The target is the bacterial UPF0102 protein IPV69_10020.

Target sequence: MSWIRNLFTPGTPTDAMGDRGENLAARHLRDNGYKIISRNFRCDAGEIDIIARDGTTIVFVEVKTRSYDDPTPEEQVNAAKQHKLTKAGKIYLSRYGIPQPPARFDIVAIVWPQGRDPIIRHTPHAFQATF

Starting minibinder sequence: GLSKKDKAKVKALNAEIKDLKARTLYLKKLVEAASEDESEEEEIERNDLKFIVENRIFAVRMAIEAIGKIDPETGAALMGKLDAVAALFKKYE

Predicted starting complex, target first:
């Protein structure tokens, strides 16, 4: 029910750009052979925008959409955010048995100036995490 | 023979195989219901279930192999049950 309402109730321009950015990231991942297995995963430790598999590897994806590229969207995934993402990733991985599948963190940066086409940058292995 | 701890593992493995069969039958339902106007949420649910079942089959197979090193007849019986589930899963993966 709520997802139908969201389709027909446009958000603010900032919300719309972020939502469109995340949709672009999801499409980019699909076009590159990833299978998306979760979006907007939430737990007490934090949130993960997209979770996908690249073959047997789980890929936790942080999506950053900005109208500008200075500072870059990638630079805005700071140490505090990386820590929260790592905690959330550990919680997500607890749903699998032992051994757990291998996992990594990627960033999908989207630079989307008003009135222009978006630029998508996908950084695999964007930061190191200990699981 | 199997220790009390190993007998408990066998019981848990049988329960896990039964759960995996149920999840695989649900996956079958999702795959058979899939259409060209499938929503993203439905696609993601199907992808997630496939990966969970795949990983759990792998983990259960390893555990059964460990039991088989102790008691080959029990290991073979468990493996037969798991193989039937895995064969069903392969149709809908």
């Amino acid at each position: 029910m709520s997802w139908i309402r969201n389709l027909f109730t446009p958000g603010t321009p900032t919300d719309a750009m972020g939502d469109r950015g995340e949709n672009l990231a999801a499409r980019h991942l699909r076009d590159n052979g990833y299978k998306i297995i979760s979006r907007n995963f939430r737990c007490d430790a934090g949130e993960i925008d997209i979770i996908a598999r690249d073959g047997t590897t789980i890929v936790f994806v942080e999506v950053k959409t900005r109208s500008y590229d200075d500072p870059t969207p990638e630079e805005q995934v700071n140490a505090a955010k990386q820590h929260k993402l790592t905690k959330a990733g550990k919680i997500y991985l607890s749903r699998y048995g032992i051994p757990q599948p291998p996992a990594r963190f990627d960033i999908v940066a989207i630079v989307w100036p008003q009135g222009r086409d978006p630029i998508i940058r996908h950084t695999p292995h964007a930061f190191q995490a200990t699981f | 023979g199997l220790s009390k701890k190993d007998k408990a593992k066998v019981k848990a493995l049988n329960a896990e195989i039964k759960d995996l069969k149920a999840r695989t039958l649900y996956l079958k339902k999702l795959v058979e219901a899939a259409s060209e106007d499938e929503s993203e949420e439905e696609e993601i649910e199907r992808n997630d279930l496939k990966f969970i079942v795949e990983n759990r089959i792998f983990a259960v197979r390893m555990a059964i192999e460990a039991i088989g090193k102790i008691d080959p007849e029990t290991g073979a019986a468990l493996m037969g049950k798991l193989d039937a589930v895995a064969a069903l899963f392969k149709k809908y993966e």

All structures and binding effects described here are computed predictions, not measurements.

The first variant, Ile52Tyr in the binder's second helix, is predicted to boost binding. Both side chains rest against the target's Arg95 and Tyr96, but a broad aromatic ring may cover that surface better. Nearby, binder Asn55 gains contact with target Pro101, and binder Arg56 forms a hydrogen bond to the backbone of target Tyr96. This variant becomes the baseline, the best design so far, on which the next edit is made and judged.

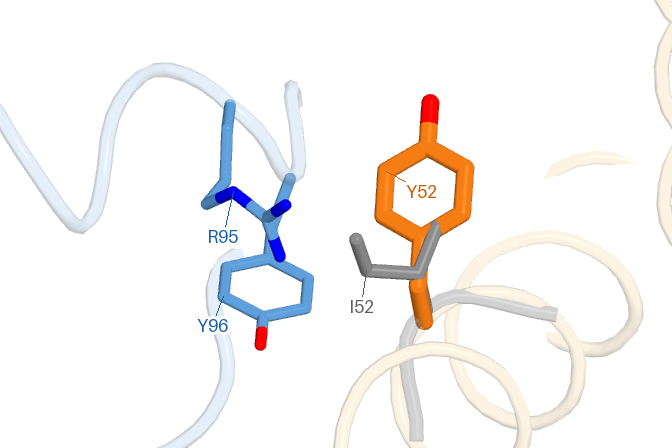
Ile52Tyr beside Arg95 and Tyr96, with the old side chain in gray, the new one in orange and target residues in blue. In every panel, a dashed line is a polar contact in that particular model; the text counts only contacts that most of the models share.

Asn47Asp, on the same helix, leaves predicted binding about the same. Asparagine hydrogen-bonds to the backbone of target Ile36, whereas aspartate only grazes Lys35, Ile36 and Ile37 on that strand. The bond seems dispensable, but the baseline keeps Asn47.

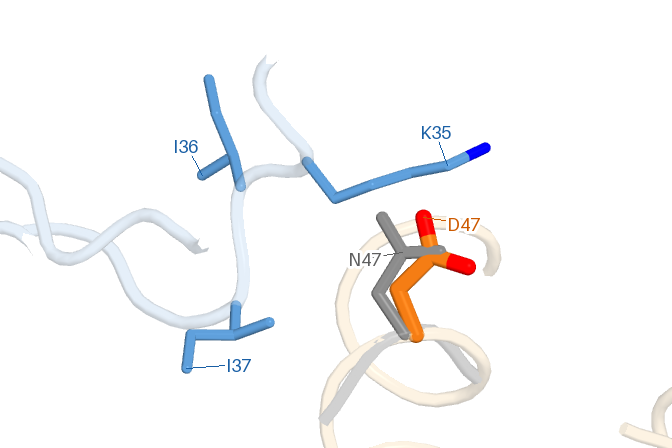
Asn47Asp beside target Lys35, Ile36 and Ile37.

Asp48Arg is predicted to diminish binding. Aspartate lies against target Ile37 and forms a salt bridge with target Arg95. Arginine stays against Ile37 and hydrogen-bonds to its backbone, but the bridge disappears, as does binder Tyr52's contact with Arg95. A long, positive side chain probably sits poorly beside the target's own arginine. Asp48 stays.

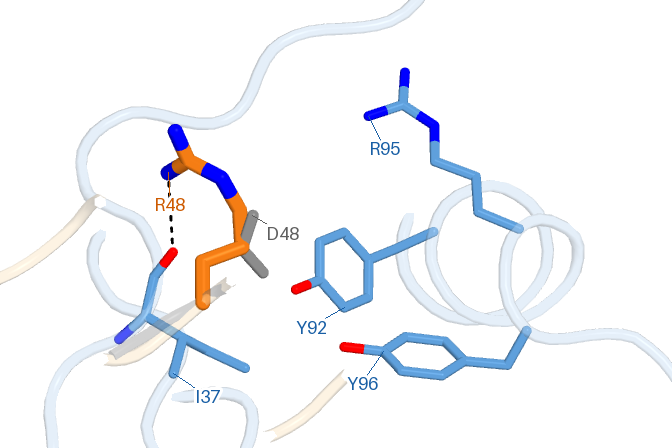
Asp48Arg with target Ile37, Tyr92, Arg95 and Tyr96.

With Lys50Asn, also in the second helix, predicted binding gets a boost. Lysine has no lasting contact with the target, and asparagine only brushes its Arg53. Binder Asn47 gains contact with target Lys35, while binder Glu40 and Tyr52 lose their packing against target Arg30 and Arg95, respectively. These shifts do not clearly explain the gain, though removing a positive charge near Arg53 may help. The edit joins the baseline.

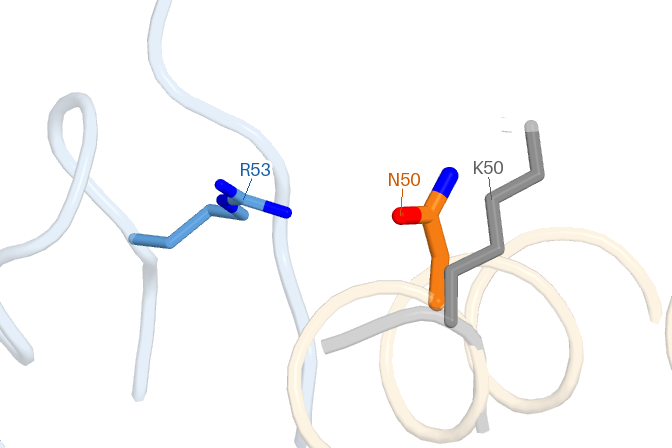
Lys50Asn near target Arg53.

Asp48Glu makes little difference to predicted binding. The longer acid preserves both the contact with target Ile37 and the salt bridge to Arg95, suggesting that this site tolerates extra length when the charge stays negative. The baseline retains aspartate.

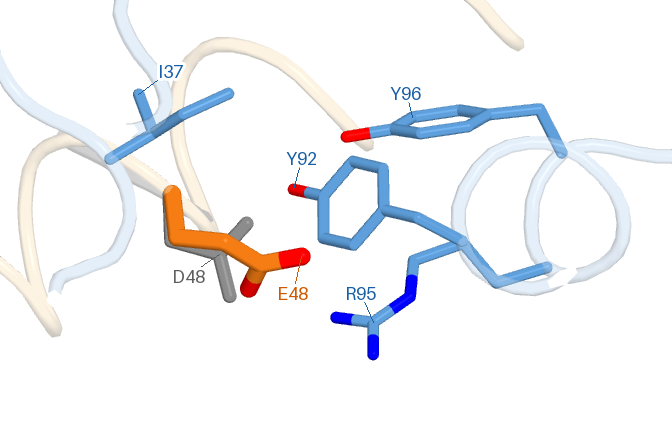
Asp48Glu among target Ile37, Tyr92, Arg95 and Tyr96.

Asn55His, farther along the helix, is predicted to boost binding. Histidine keeps asparagine's contacts with target Tyr96 and Pro101 and adds a hydrogen bond to the backbone of Pro99, in a target loop. Its flat, polar ring plausibly suits a site that offers both ring surfaces and exposed backbone. His55 is carried forward.

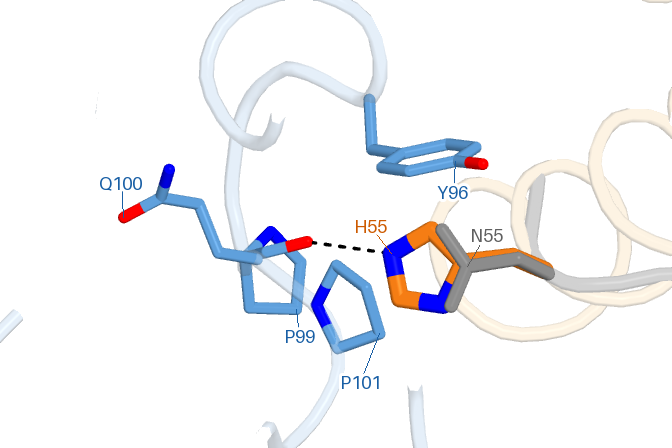
Asn55His with target Tyr96, Pro99, Gln100 and Pro101.

The Ile44Trp edit diminishes predicted binding. Like isoleucine, tryptophan lies against the target strand at Ile36, Ile37 and Arg39, but binder Glu40 loses its packing against Arg39. The much larger side chain may crowd this patch without reaching any new partner. Ile44 remains.

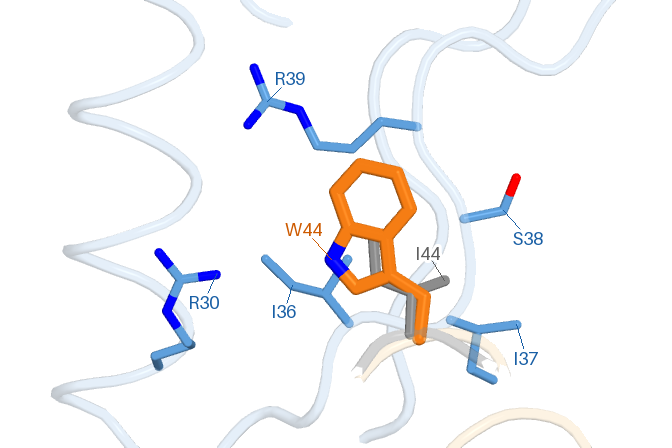
Ile44Trp with target Arg30, Ile36, Ile37, Ser38 and Arg39.

Predicted binding holds steady with Met62Leu. Methionine and leucine both just skim target Pro99 at the edge of the interface, so the shape of this hydrophobic side chain probably matters little. The edit is not kept.

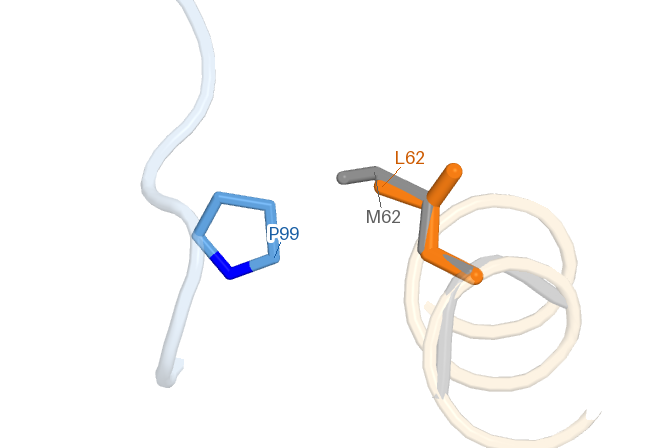
Met62Leu near target Pro99.

Phe58Met, one helical turn back, has no appreciable effect on predicted binding. In the current baseline the phenylalanine makes only glancing contact with target Pro99, and methionine does the same. The aromatic ring appears unnecessary here, though it stays in the baseline.

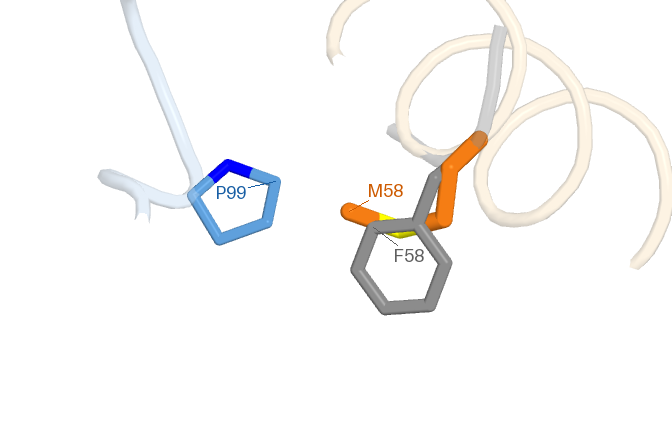
Phe58Met near target Pro99.

Asp48Glu, tried again with His55 now present, leaves predicted binding essentially unchanged. Glutamate still meets target Ile37, but this time it hydrogen-bonds to target Tyr96 instead of bridging to Arg95. One polar contact may compensate for the other, so that particular salt bridge does not look essential. Asp48 is retained.

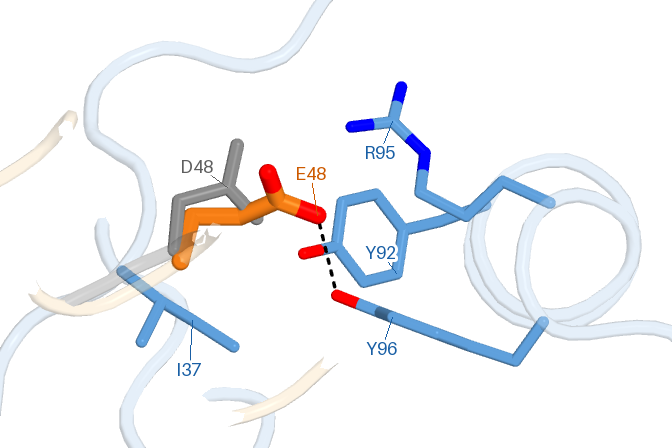
Asp48Glu in the His55 baseline, with target Ile37, Tyr92, Arg95 and Tyr96.

The Phe51Tyr variant is predicted to bind about as well as the baseline. Phenylalanine nestles among the target's Ile37, Arg53, Thr56, Ile58, Tyr96 and Pro101. Tyrosine keeps all of these except Ile37 and adds a hydrogen bond to the Thr56 backbone. That bond may only repay the lost contact and the cost of taking a hydroxyl out of water. Phe51 stays.

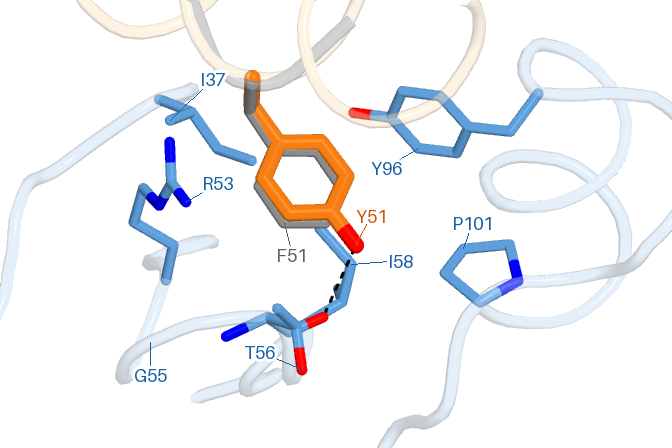
Phe51Tyr amid target Ile37, Arg53, Gly55, Thr56, Ile58, Tyr96 and Pro101.

Glu43Asp neither boosts nor diminishes predicted binding. Glutamate forms a salt bridge with Arg30 on a target helix, which the shorter aspartate scarcely reaches. Salt bridges at the rim of an interface often contribute little because water competes for the charges, and that may apply here. The baseline is unchanged.

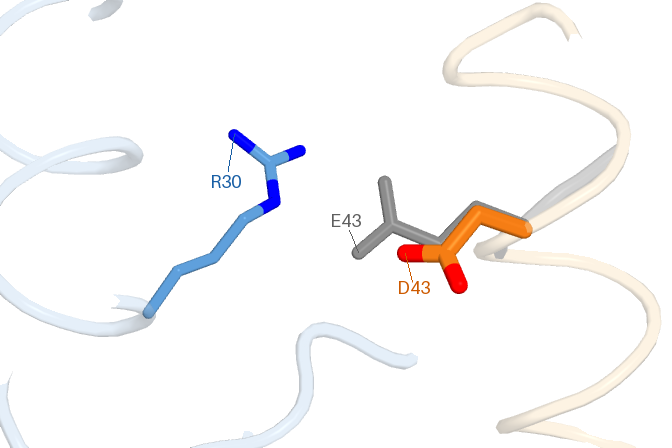
Glu43Asp beside target Arg30.

With Glu54Ser, predicted binding stays level. Glutamate's salt bridge to target Arg53 gives way to a faint contact from the small, neutral serine. This charge pair also seems to add little on balance, and the edit is set aside.

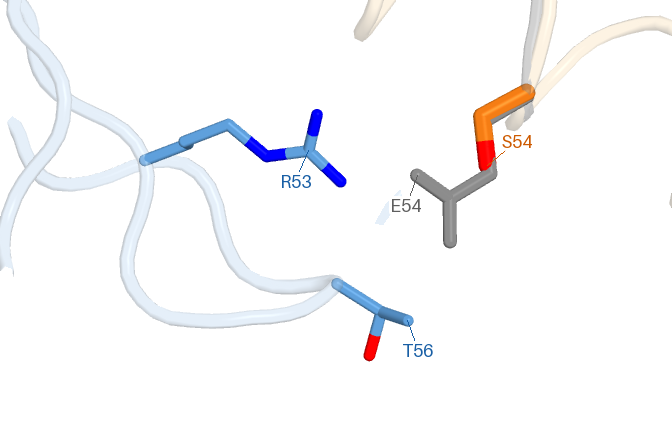
Glu54Ser with target Arg53 and Thr56.

Met62Arg is predicted to leave binding much as it is. Arginine, like methionine and leucine, only grazes target Pro99. Tolerance of both charged and hydrophobic residues suggests that the position is peripheral. Met62 remains.

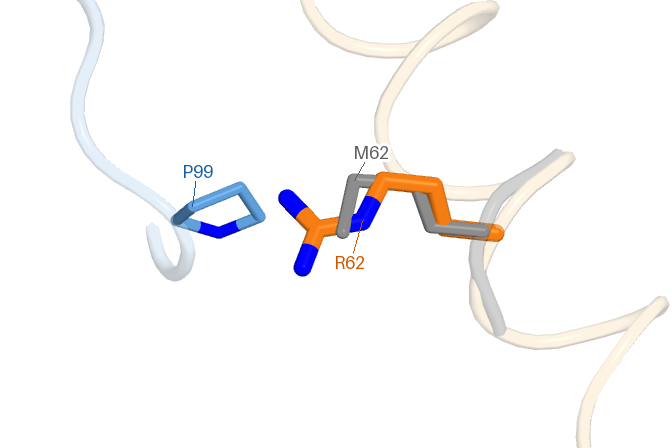
Met62Arg near target Pro99.

Tyr52Phe produces no clear change in predicted binding. Either ring rests against target Tyr96, so the hydroxyl appears dispensable. This supports the idea that the earlier gain over isoleucine comes from the aromatic ring. The baseline keeps tyrosine.

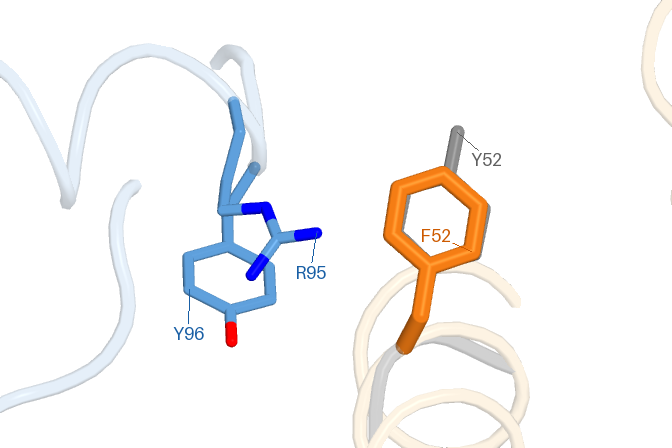
Tyr52Phe beside target Arg95 and Tyr96.

Ala12Ser, in the binder's first helix, is neutral for predicted binding. Neither residue makes a persistent contact with the target, so the added hydroxyl presumably has nothing there to engage. The edit is not carried forward.

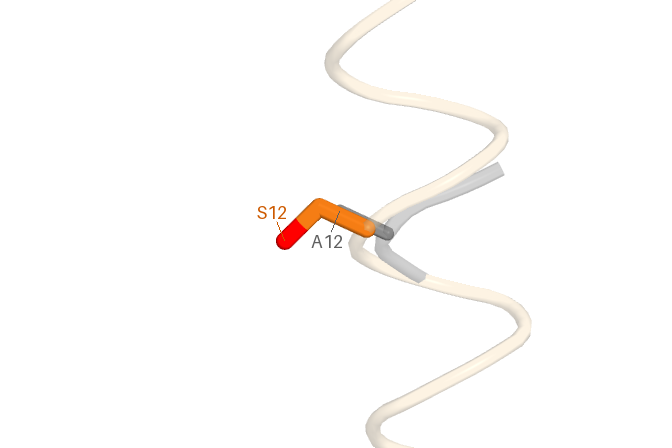
Ala12Ser, with no target residue near enough to be drawn.

Phe51Asn is predicted to diminish binding sharply. The variant cannot be placed reliably on the target, so its new contacts are unknown. A small, polar amide probably cannot fill the largely hydrophobic site that phenylalanine occupies among target Ile37, Ile58, Tyr96 and Pro101. The tolerance for tyrosine fits that reading. Phe51 is kept.

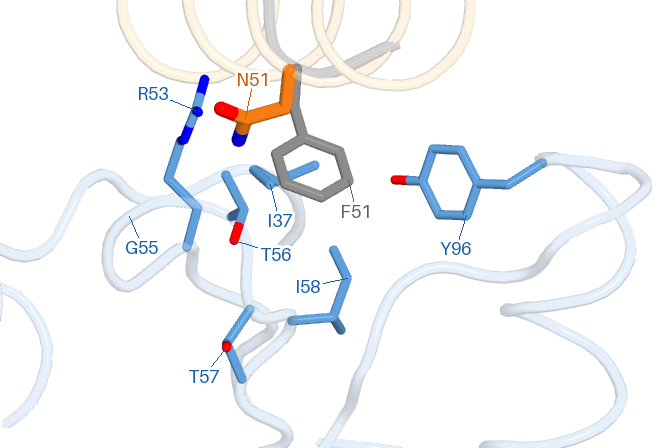
Phe51Asn laid onto the baseline's pose, with target Ile37, Arg53, Gly55, Thr56, Thr57, Ile58 and Tyr96.

The best design overall combines Ile52Tyr, Lys50Asn and Asn55His. Together these edits are predicted to boost binding greatly over the start, and the interface is modelled with confidence.

Final sequence: GLSKKDKAKVKALNAEIKDLKARTLYLKKLVEAASEDESEEEEIERNDLNFYVEHRIFAVRMAIEAIGKIDPETGAALMGKLDAVAALFKKYE

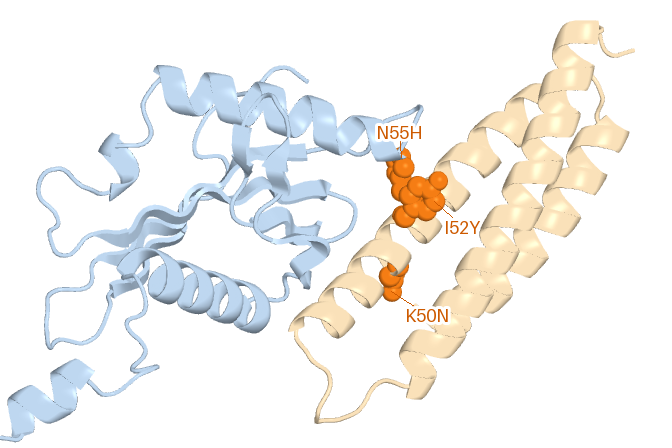
The final complex, with the target in pale blue, the binder in pale orange and the side chains that differ from the start as orange spheres.

Against this target, the predictions favor a binder whose second helix presents a cluster of rings. Position 51 appears to be the anchor and calls for phenylalanine or tyrosine. Position 52 prefers either of those to isoleucine against target Tyr96. At position 55, histidine does better than asparagine, touching target Tyr96 and Pro101 while bonding to the Pro99 backbone. Binder Arg56 adds hydrogen bonds to the target backbone at Tyr96 and Ile98, though no variant tests its importance.

Around that cluster, the predictions favor side chains compatible with the target's arginines. Position 48 suits either acid near target Arg95. Position 50 prefers asparagine to lysine, and in the final model it hydrogen-bonds to target Arg53. Position 44 is better served by compact isoleucine than by tryptophan against the target strand. Binder positions 12, 43, 47, 54, 58 and 62 tolerate the substitutions tried, without benefit. The choices to avoid are a positive side chain at 48 or 50, a very bulky one at 44 and, above all, a small polar residue in place of the ring at 51.